# Fitting an antibody to prolines, aromatic rings and charges

How does a binder cover greasy side chains without stranding the charges beside them? This site on a DUF2249 domain-containing protein from Oryzomicrobium posed that problem, mixing prolines and aromatic rings with an arginine and several acids.

Target sequence: MKLNLEALDGPVIDARDLEPPEPFVRTMAALDDIGPGQSLHLVLPREPYPLYNALAMNGFTHDTSYSDDGFVVVRIFRK

Starting antibody Fv: VH: EVKLLESGGGLVQPGGSQKLSCAASGFTFSASIMSWVRQAPGKGLEWIGEILAGNGKTNYTPSLKDKFIISRDNAKNTLYLQMSKVRSEDTALYYCARVSKVGIEYWGQGTTLTVSS VL: DIVMTQAAFSNPVTLGTSASISCRSSKSSDDPPLDNEFYWYLQKPGQSPQLLIYQTSKRASGVPDRFSSSGSGTDFTLRISRVEAEDVGVYYCAQLYGDIWTFGGGTKLEIK

Folding the sequences together gives this model.
């Protein structure tokens, strides 16, 4: 099933066309806006393994989905 | 089984243009990041660039950006490398590669481009 | 631009002993952006490169556990225990940083 970005529950940062370090900067800046029970979605061309440690250190966790057309969605939410 | 077959090498005059091809099979080509890597005789590996799945965005080694154009034809399962204004330092073995979640994982055998000196 | 530095040759090793290959990057593995990963590749004589290590220390499928890798910041080491004749070749470190791959110059492993 193809992921539908408009069906994602919560804000979306589509970083597929952004140049580094902009995806990291925007993600970290947006963490303060995630309340309990809310999620932030980050869309990337490949899995951002270094981000996961930074999320954990800031009290967030994630789950990661792969689309059939080769992009990645990381759902970020409070622990 | 993943198969990658490069072609289009051979002898080219300095200042000329050349287009290399890579025929791919054994995986979903349109969902894969594809890459070109070259190796000059007796030298190390040099990453040229990649083309992403989905939107087809390309990334290049900065010093090579204006020299190469990477493209793909998903209907033909084919990756391309267009070169312009070739020089003797472009003499190399050119590898096609498939990028997976673990890195540049699958490599072809390469095609040799020789720029006459 | 990132520079990955390796010695061109390892000290020759005796079969069955250990070898270490060092790599230094001009860009720390701990720095942004999101895609900042470290890798090792082996190119055996007459062959295409093969992936050995990804994410600094994870072995690729089919790679024996006598290959290990560690490091952080700018300094990384590939260690090969119980070196075998089939391990002969050139070892390249590589870094993916900001959607750009950079390879080191390669270190040739020699058996004495």
């Amino acid at each position: 099933m193809k992921l539908n970005l408009e069906a994602l529950d919560g804000p979306v940062i589509d970083a597929r066309d952004l140049e580094p370090p902009e995806p990291f900067v925007r993600t970290m800046a947006a963490l303060d806006d995630i309340g309990p029970g809310q999620s932030l979605h980050l869309v990337l061309p490949r899995e951002p393994y270094p981000l996961y440690n930074a999320l954990a250190m800031n009290g967030f966790t994630h789950d990661t989905s792969y689309s059939d057309d080769g992009f990645v969605v990381v759902r970020i939410f409070r622990k | 089984e993943v198969k990658l077959l490069e072609s289009g090498g051979g002898l080219v005059q300095p200042g000329g243009s050349q287009k290399l091809s890579c025929a791919a099979s054994g995986f979903t080509f349109s969902a894969s990041i594809m890459s070109w890597v070259r190796q000059a005789p007796g030298k190390g590996l040099e990453w040229i660039g990649e083309i992403l799945a989905g939107n087809g965005k390309t990334n290049y080694t900065p010093s090579l950006k204006d020299k190469f154009i990477i493209s793909r034809d998903n209907a033909k399962n084919t990756l391309y490398l267009q070169m312009s204004k070739v020089r003797s330092e472009d003499t190399a073995l050119y590898y096609c590669a498939r990028v997976s979640k673990v890195g540049i994982e699958y490599w072809g055998q390469g095609t040799t481009l020789t720029v006459s000196s | 631009d990132i520079v990955m530095t390796q010695a061109a040759f390892s000290n020759p090793v005796t079969l069955g002993t250990s070898a270490s290959i060092s790599c230094r990057s001009s860009k720390s593995s701990d720095d942004p952006p999101l895609d900042n990963e470290f890798y090792w590749y082996l190119q055996k004589p007459g062959q295409s490169p093969q992936l050995l290590i990804y994410q600094t220390s994870k072995r690729a499928s089919g790679v024996p556990d006598r290959f290990s890798s560690s490091g952080s910041g700018t300094d990384f080491t590939l260690r090969i225990s119980r070196v075998e004749a089939e391990d002969v070749g050139v070892y390249y470190c590589a870094q993916l940083y900001g959607d750009i791959w950079t390879f080191g110059g390669g270190t040739k492993l020699e058996i004495k």

All structures and outcomes here came from a predictive model, and none was checked by experiment. Numbering is sequential along each chain. Antibody residues are marked heavy or light, and their contacts are target residues. Each candidate was built on the best design so far and compared with it.

## Candidate 1

Heavy Ser30His replaced a CDR-H1 serine that grazed target Asp69. The calculation favored it, and it was kept. Histidine brushed both Asp68 and Asp69, so its longer polar side chain may have suited this acidic loop.

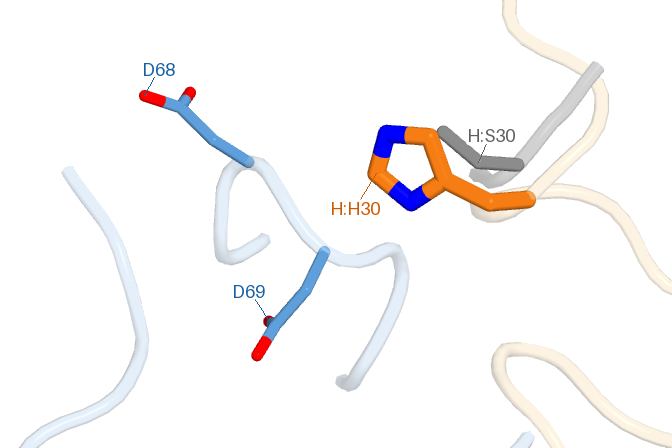
Heavy Ser30His beside Asp68 and Asp69, with the old side chain gray, the new one orange and target residues blue. Dashes in these pictures mark polar contacts in a single prediction; the text goes by what most predictions agree on, which may be fewer bonds.

## Candidate 2

Heavy His30Ser reversed that substitution, while light Ser29Ile changed a CDR-L1 residue with no steady contact. The ranking hardly moved, so His30 stayed. Serine brushed only Asp69 and isoleucine made no lasting contact, suggesting small or offsetting effects.

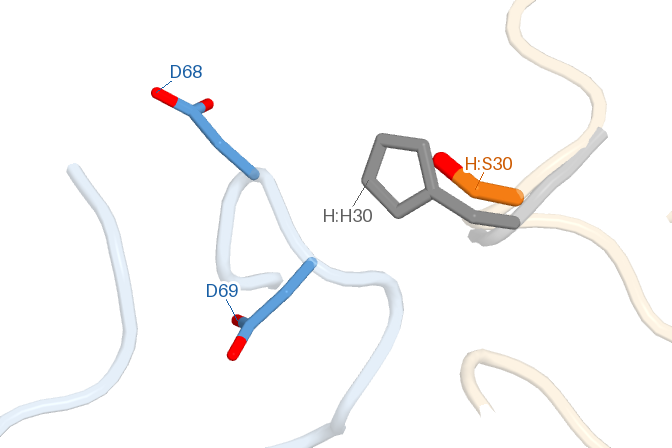
Heavy His30Ser near target Asp68 and Asp69.

## Candidate 3

Heavy Glu50Asp/Lys57Thr altered the salt-bridge partners of Arg46 and Glu19. Light Leu34Phe/Gly98Tyr replaced a leucine nestled against Pro23, Phe24, Leu44, Pro48 and Leu51, and a glycine grazing Pro20. The candidate ranked far lower, with no reliable placement on the target. Weakened charge pairing or crowding by the rings could have been responsible.

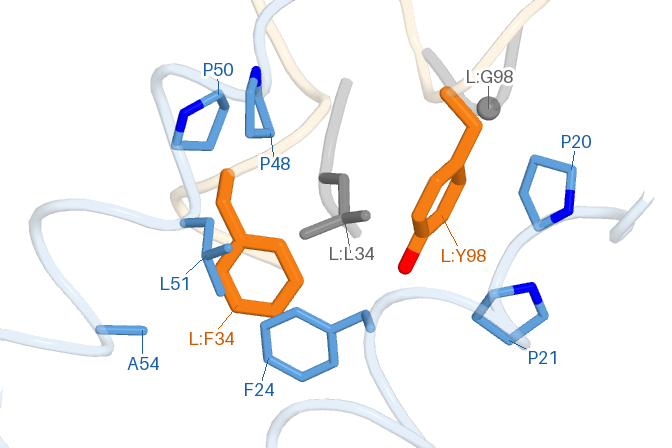
Light Leu34Phe/Gly98Tyr overlaid on the earlier pose, near target Pro20, Phe24 and Leu51.

## Candidate 4

Heavy Leu52Pro/Ala53Leu changed CDR-H2 residues that rested on Pro45 and skimmed Asp69 and Phe71, respectively. Light Gln55Glu/Asp99Phe changed a contact with Tyr49 and a salt bridge to Arg46. The calculation strongly disfavored the set and could not place it confidently. Proline may have distorted the loop, though no single cause was isolated.

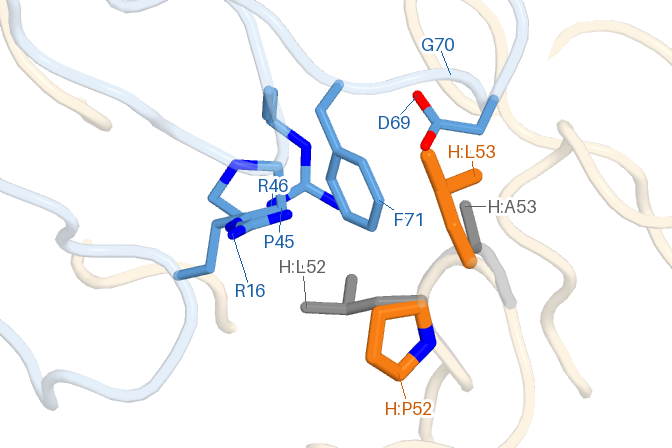
Heavy Leu52Pro/Ala53Leu overlaid on the earlier pose, near target Pro45, Asp69 and Phe71.

## Candidate 5

Light Asn36His/Asp99Ser replaced a faint contact with Pro50 and the light chain's salt bridge to Arg46. It ranked about level and was set aside. Histidine still grazed Pro50, serine brushed Pro20 and Arg46, and heavy Ile33 settled against Arg46, while CDR-L1 lost some packing. This salt bridge appeared dispensable, perhaps because heavy Glu50 also paired with the arginine.

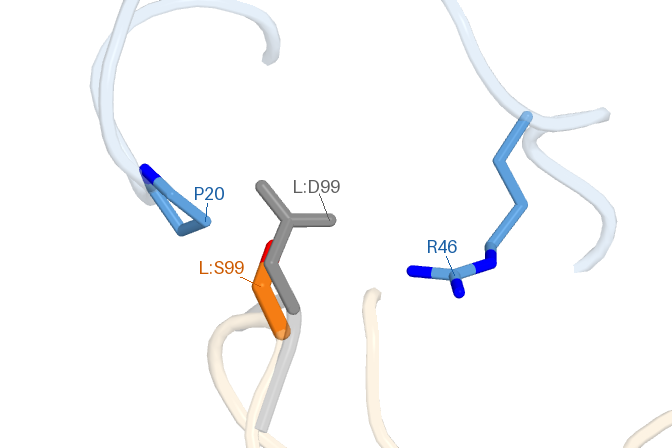
Light Asp99Ser near target Pro20 and Arg46.

## Candidate 6

Heavy Ala31Lys and light Asn36Lys put positive charges where alanine had rested on Asp69 and asparagine had brushed Pro50. The pair ranked lower. Heavy Lys31 formed a salt bridge with Asp68, and other heavy-chain contacts appeared, but light Lys36 lost touch with the target and light Leu34 left Pro23, Leu44 and Pro48. An exposed charge pair, competing with water, may have offered little in return.

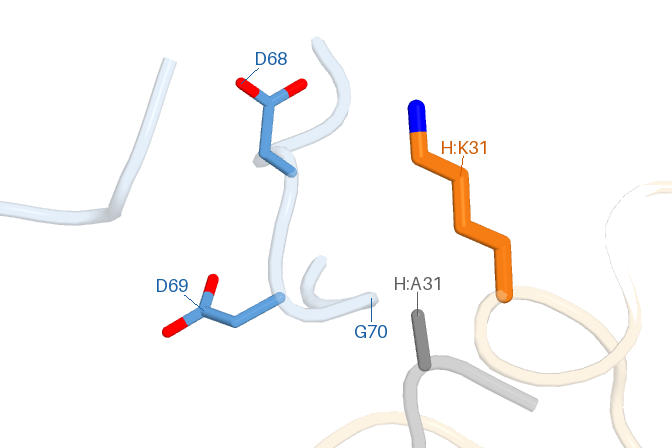
Heavy Ala31Lys near target Asp68, Asp69 and Gly70.

## Candidate 7

Light Ser29Ile/Gly98Glu changed the noncontacting serine and the CDR-L3 glycine that skimmed Pro20. Favored by the calculation, it became the best design so far. Glutamate packed against Pro20, plausibly through its methylene groups, while isoleucine again made no steady contact. That pointed toward Glu98, although it was not tested alone.

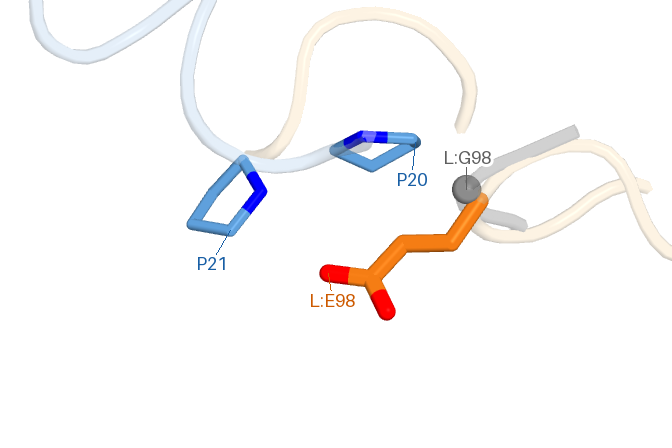
Light Gly98Glu beside target Pro20 and Pro21.

## Candidate 8

Light Asn36Phe/Asp99Asn revisited the residues that brushed Pro50 and paired with Arg46. The calculation showed no clear preference, and neither was kept. Phenylalanine only grazed Pro50, and light Leu34 lost some packing. Asparagine hydrogen-bonded to Arg46, again suggesting that light position 99 did not need a charge.

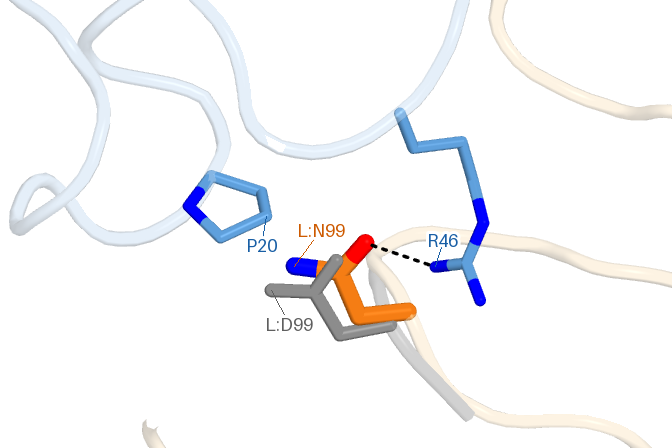
Light Asp99Asn near target Arg46 and Pro20.

## Candidate 9

Light Leu34Phe/Glu37Gly/Glu98Gly/Trp101Val changed the leucine in the hydrophobic patch, a glutamate lying on Tyr49 and Pro50, the glutamate on Pro20, and a tryptophan grazing Arg46. The calculation disfavored it. Phe34 packed only against Phe24, Gly98 just brushed Pro20, and Gly37 and Val101 made no steady contact. The combined loss of packing probably explained the drop.

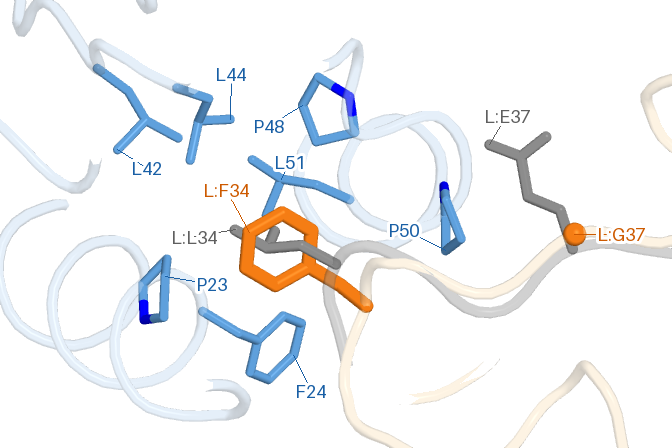
Light Leu34Phe/Glu37Gly near target Phe24, Pro48, Pro50 and Leu51.

## Candidate 10

Heavy Leu52Asp and light Leu34Pro/Asn36Glu/Leu96Ile replaced leucines lying on Pro45, the Phe24 patch and Arg46, plus the asparagine near Pro50. This ranked much lower and yielded no dependable pose. Acids placed beside nonpolar prolines, or a backbone constraint in CDR-L1, could have contributed.

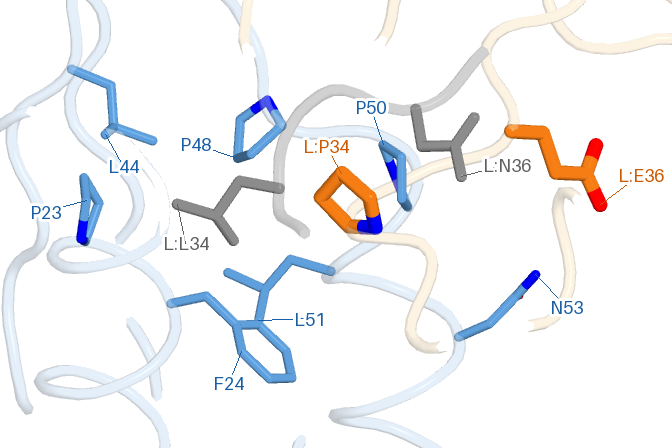
Light Leu34Pro/Asn36Glu overlaid on the earlier pose, near target Phe24, Pro48 and Pro50.

## Candidate 11

Light Leu34Tyr changed only the leucine in the Phe24 patch. The ranking fell steeply, and the model found no convincing complex. Here the cost belonged to a single substitution. A rigid ring with a polar hydroxyl probably fitted this nonpolar surface less well than a compact, branched side chain.

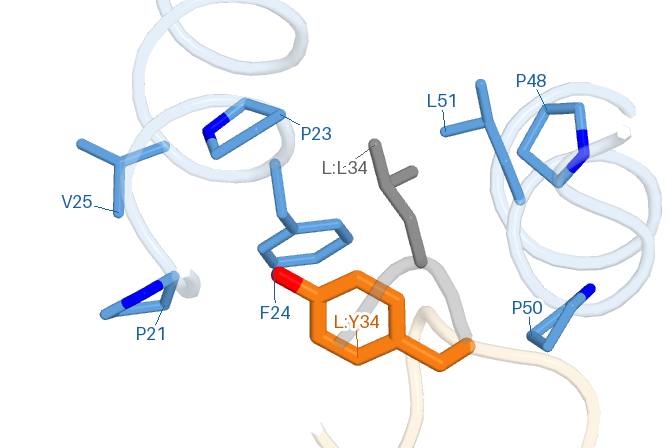
Light Leu34Tyr overlaid on the earlier pose, near target Pro23, Phe24, Pro48 and Leu51.

## Candidate 12

Heavy His30Ser and light Asp35Gly replaced residues that skimmed Asp68 and Asp69, and Arg46 and Pro50, respectively. The result ranked lower. Serine made no steady contact, glycine brushed only Pro50, and light Leu34 traded Pro23 and Leu44 for Pro50. These modest shifts did not clearly explain the decline.

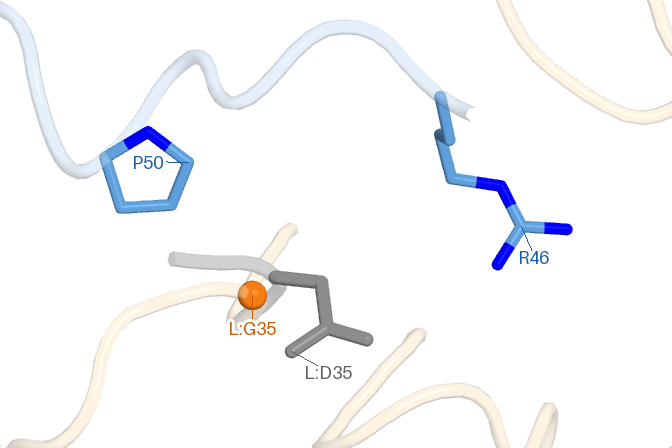
Light Asp35Gly near target Arg46 and Pro50.

## Candidate 13

Heavy Ala31Pro/Asn59His changed residues resting on Asp69 and grazing Arg46. Light Leu34Tyr/Asp35Asn changed the patch leucine and its neighbor near Arg46 and Pro50. The calculation heavily disfavored the combination. Heavy Pro31 kept Asp69, while heavy His59 and light Asn35 made only glancing contacts. Light Tyr34 reached Pro23, Phe24 and Pro48 but missed Leu44 and Leu51, and its solo result made it the leading suspect.

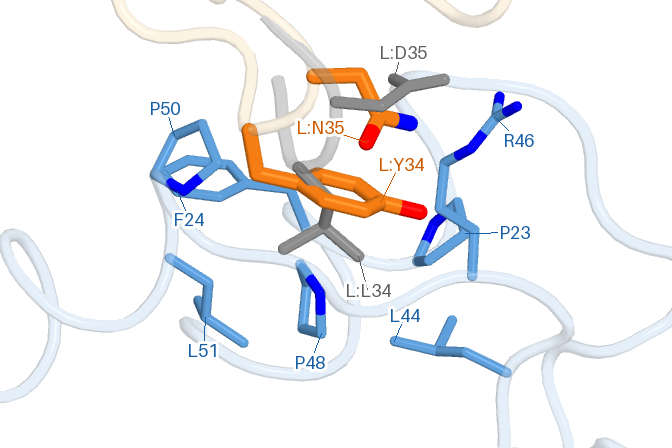
Light Leu34Tyr/Asp35Asn near target Phe24, Arg46, Pro48 and Pro50.

## Candidate 14

Heavy Ala31His/Val99Trp enlarged the alanine on Asp69 and a CDR-H3 valine that grazed Arg46. It ranked far lower, without a trustworthy pose. Either ring might have crowded the interface.

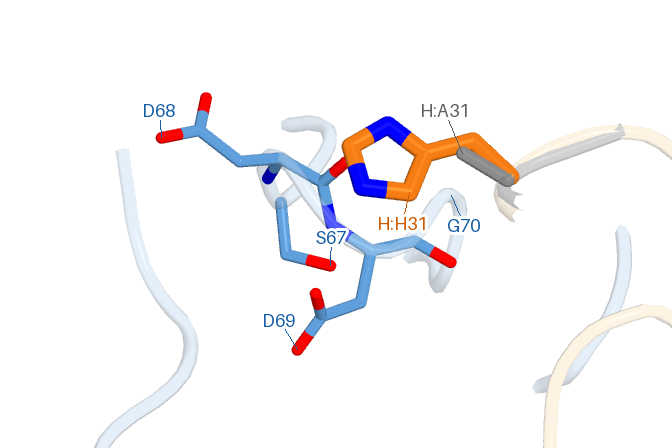
Heavy Ala31His overlaid on the earlier pose, near target Asp68 and Asp69.

## Candidate 15

Heavy Ala31Phe/Leu52Val/Lys101Ser changed residues packed against Asp69, Pro45 and Tyr66, and light Asp35Asn altered the faint contact with Arg46 and Pro50. Strongly disfavored by the calculation, the candidate could not be positioned reliably. Phenylalanine may have suited the acidic loop poorly, while valine and serine offered less reach.

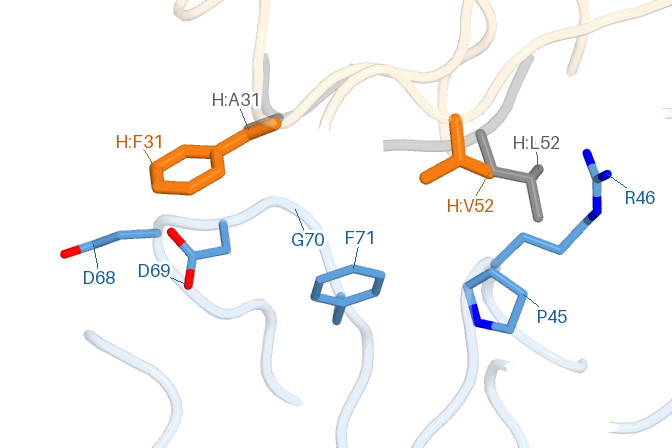
Heavy Ala31Phe/Leu52Val overlaid on the earlier pose, near target Pro45, Asp69 and Phe71.

## Candidate 16

Light Leu96Gln/Glu98Gln changed the CDR-L3 residues lying against Arg46 and Pro20. The pair ranked much lower, and its placement was uncertain. Glutamine preserved glutamate's shape but made the leucine position polar, so lost nonpolar cover for Arg46 was a plausible cause. The missing charge could also have mattered.

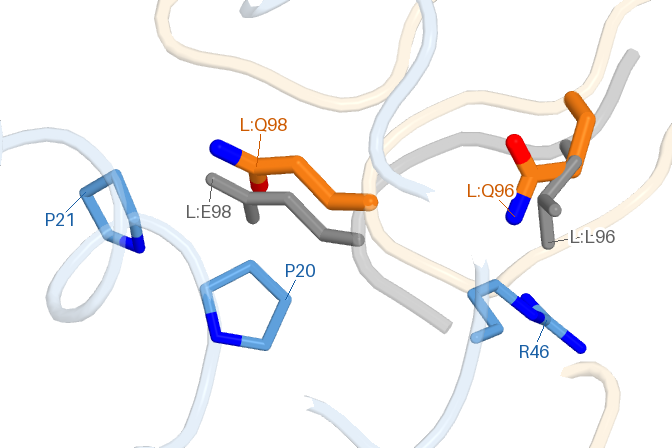
Light Leu96Gln/Glu98Gln near target Pro20, Pro21 and Arg46.

## Candidate 17

Heavy His30Ser and light Asp35Gly/Asn36Phe/Asp99Asn combined candidates 8 and 12, changing faint contacts with Asp68, Asp69, Arg46 and Pro50, along with a salt bridge to Arg46. The calculation strongly favored it, and all four were carried forward.

Light Asn99 hydrogen-bonded to Arg46. Light Pro33 gained Phe24, and light Leu34 gained Pro50 while leaving Pro23, Leu44 and Pro48. Heavy Ser30 and light Gly35 touched only faintly, and light Phe36 had no steady contact. Neither half had helped separately, so the substitutions may have cooperated to reseat CDR-L1, with glycine supplying flexibility.

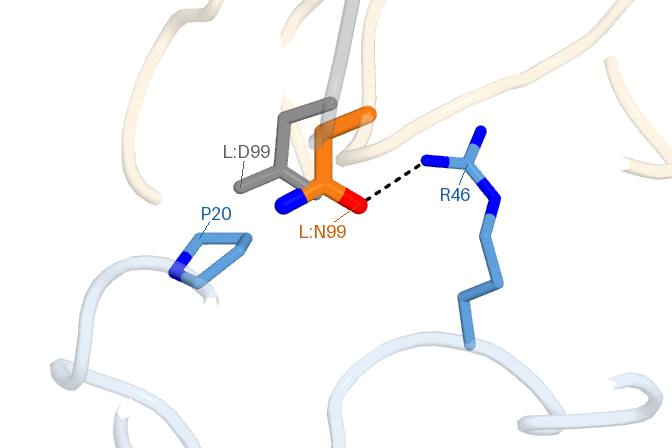
Light Asp99Asn beside target Arg46 and Pro20.

## Candidate 18

Heavy Ser32Ala/Ile104Ser changed residues without steady contacts, while light Pro33Phe/Glu37Val replaced the proline on Phe24 and the glutamate on Tyr49 and Pro50. This ranked far lower. Light Phe33 still met Phe24, but Val37 lost its contacts and light Leu34 slipped off Phe24 and Pro50. Proline's rigidity and glutamate's reach may both have held CDR-L1 in place.

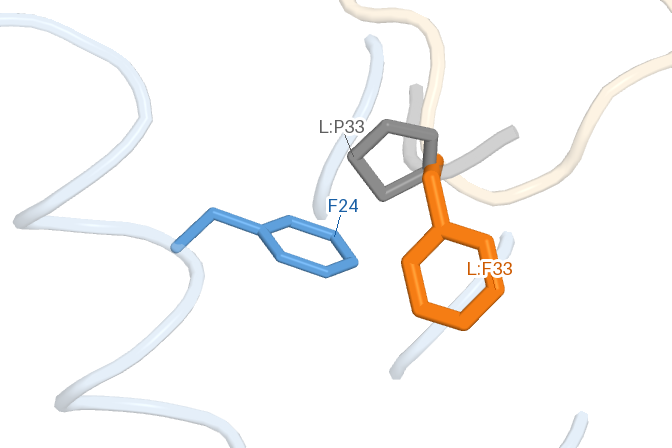
Light Pro33Phe beside target Phe24.

## What this target wants

Candidate 17 was the best overall, ranking far above the start with a confidently predicted interface. Its net changes were light Ser29Ile/Asp35Gly/Asn36Phe/Gly98Glu/Asp99Asn.

Final sequence: VH: EVKLLESGGGLVQPGGSQKLSCAASGFTFSASIMSWVRQAPGKGLEWIGEILAGNGKTNYTPSLKDKFIISRDNAKNTLYLQMSKVRSEDTALYYCARVSKVGIEYWGQGTTLTVSS VL: DIVMTQAAFSNPVTLGTSASISCRSSKSIDDPPLGFEFYWYLQKPGQSPQLLIYQTSKRASGVPDRFSSSGSGTDFTLRISRVEAEDVGVYYCAQLYENIWTFGGGTKLEIK

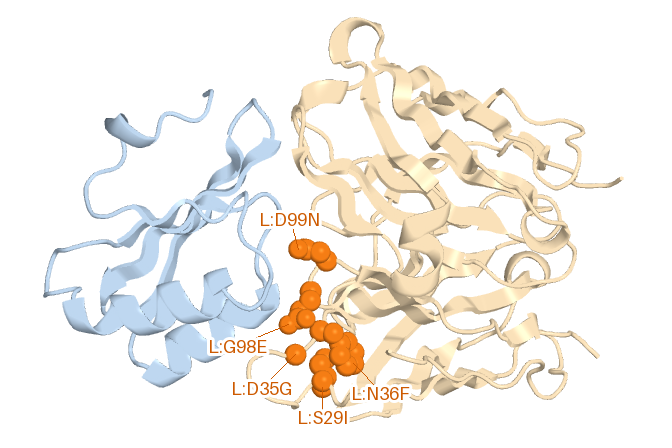
The final complex, with the target pale blue, the antibody pale orange and side chains that differ from the start as orange spheres.

The predictions favored surrounding target Arg46 with mixed chemistry: an acid at heavy 50, nonpolar cover from heavy Ile33 and light Leu96, and a polar partner at light 99, where neutral asparagine sufficed. The Phe24 and Pro50 patch preferred compact hydrophobes, light Pro33 and especially light Leu34. Longer polar side chains lay against rings, with light Glu37 and Gln55 on Tyr49, light Glu98 on Pro20 and heavy Lys101 on Tyr66. Heavy Lys57 paired with Glu19, while heavy Ala31, Leu52 and Ala53 rested on Asp69, Pro45 and Phe71.

The clearest thing to avoid was tyrosine at light 34. Other replacements there, larger residues at heavy 31, and replacements of heavy Leu52, light Glu37 or light Leu96 were also disfavored, though only ever tested alongside other changes. An added salt bridge did not guarantee a higher rank, and the largest predicted gain came from substitutions that helped when combined.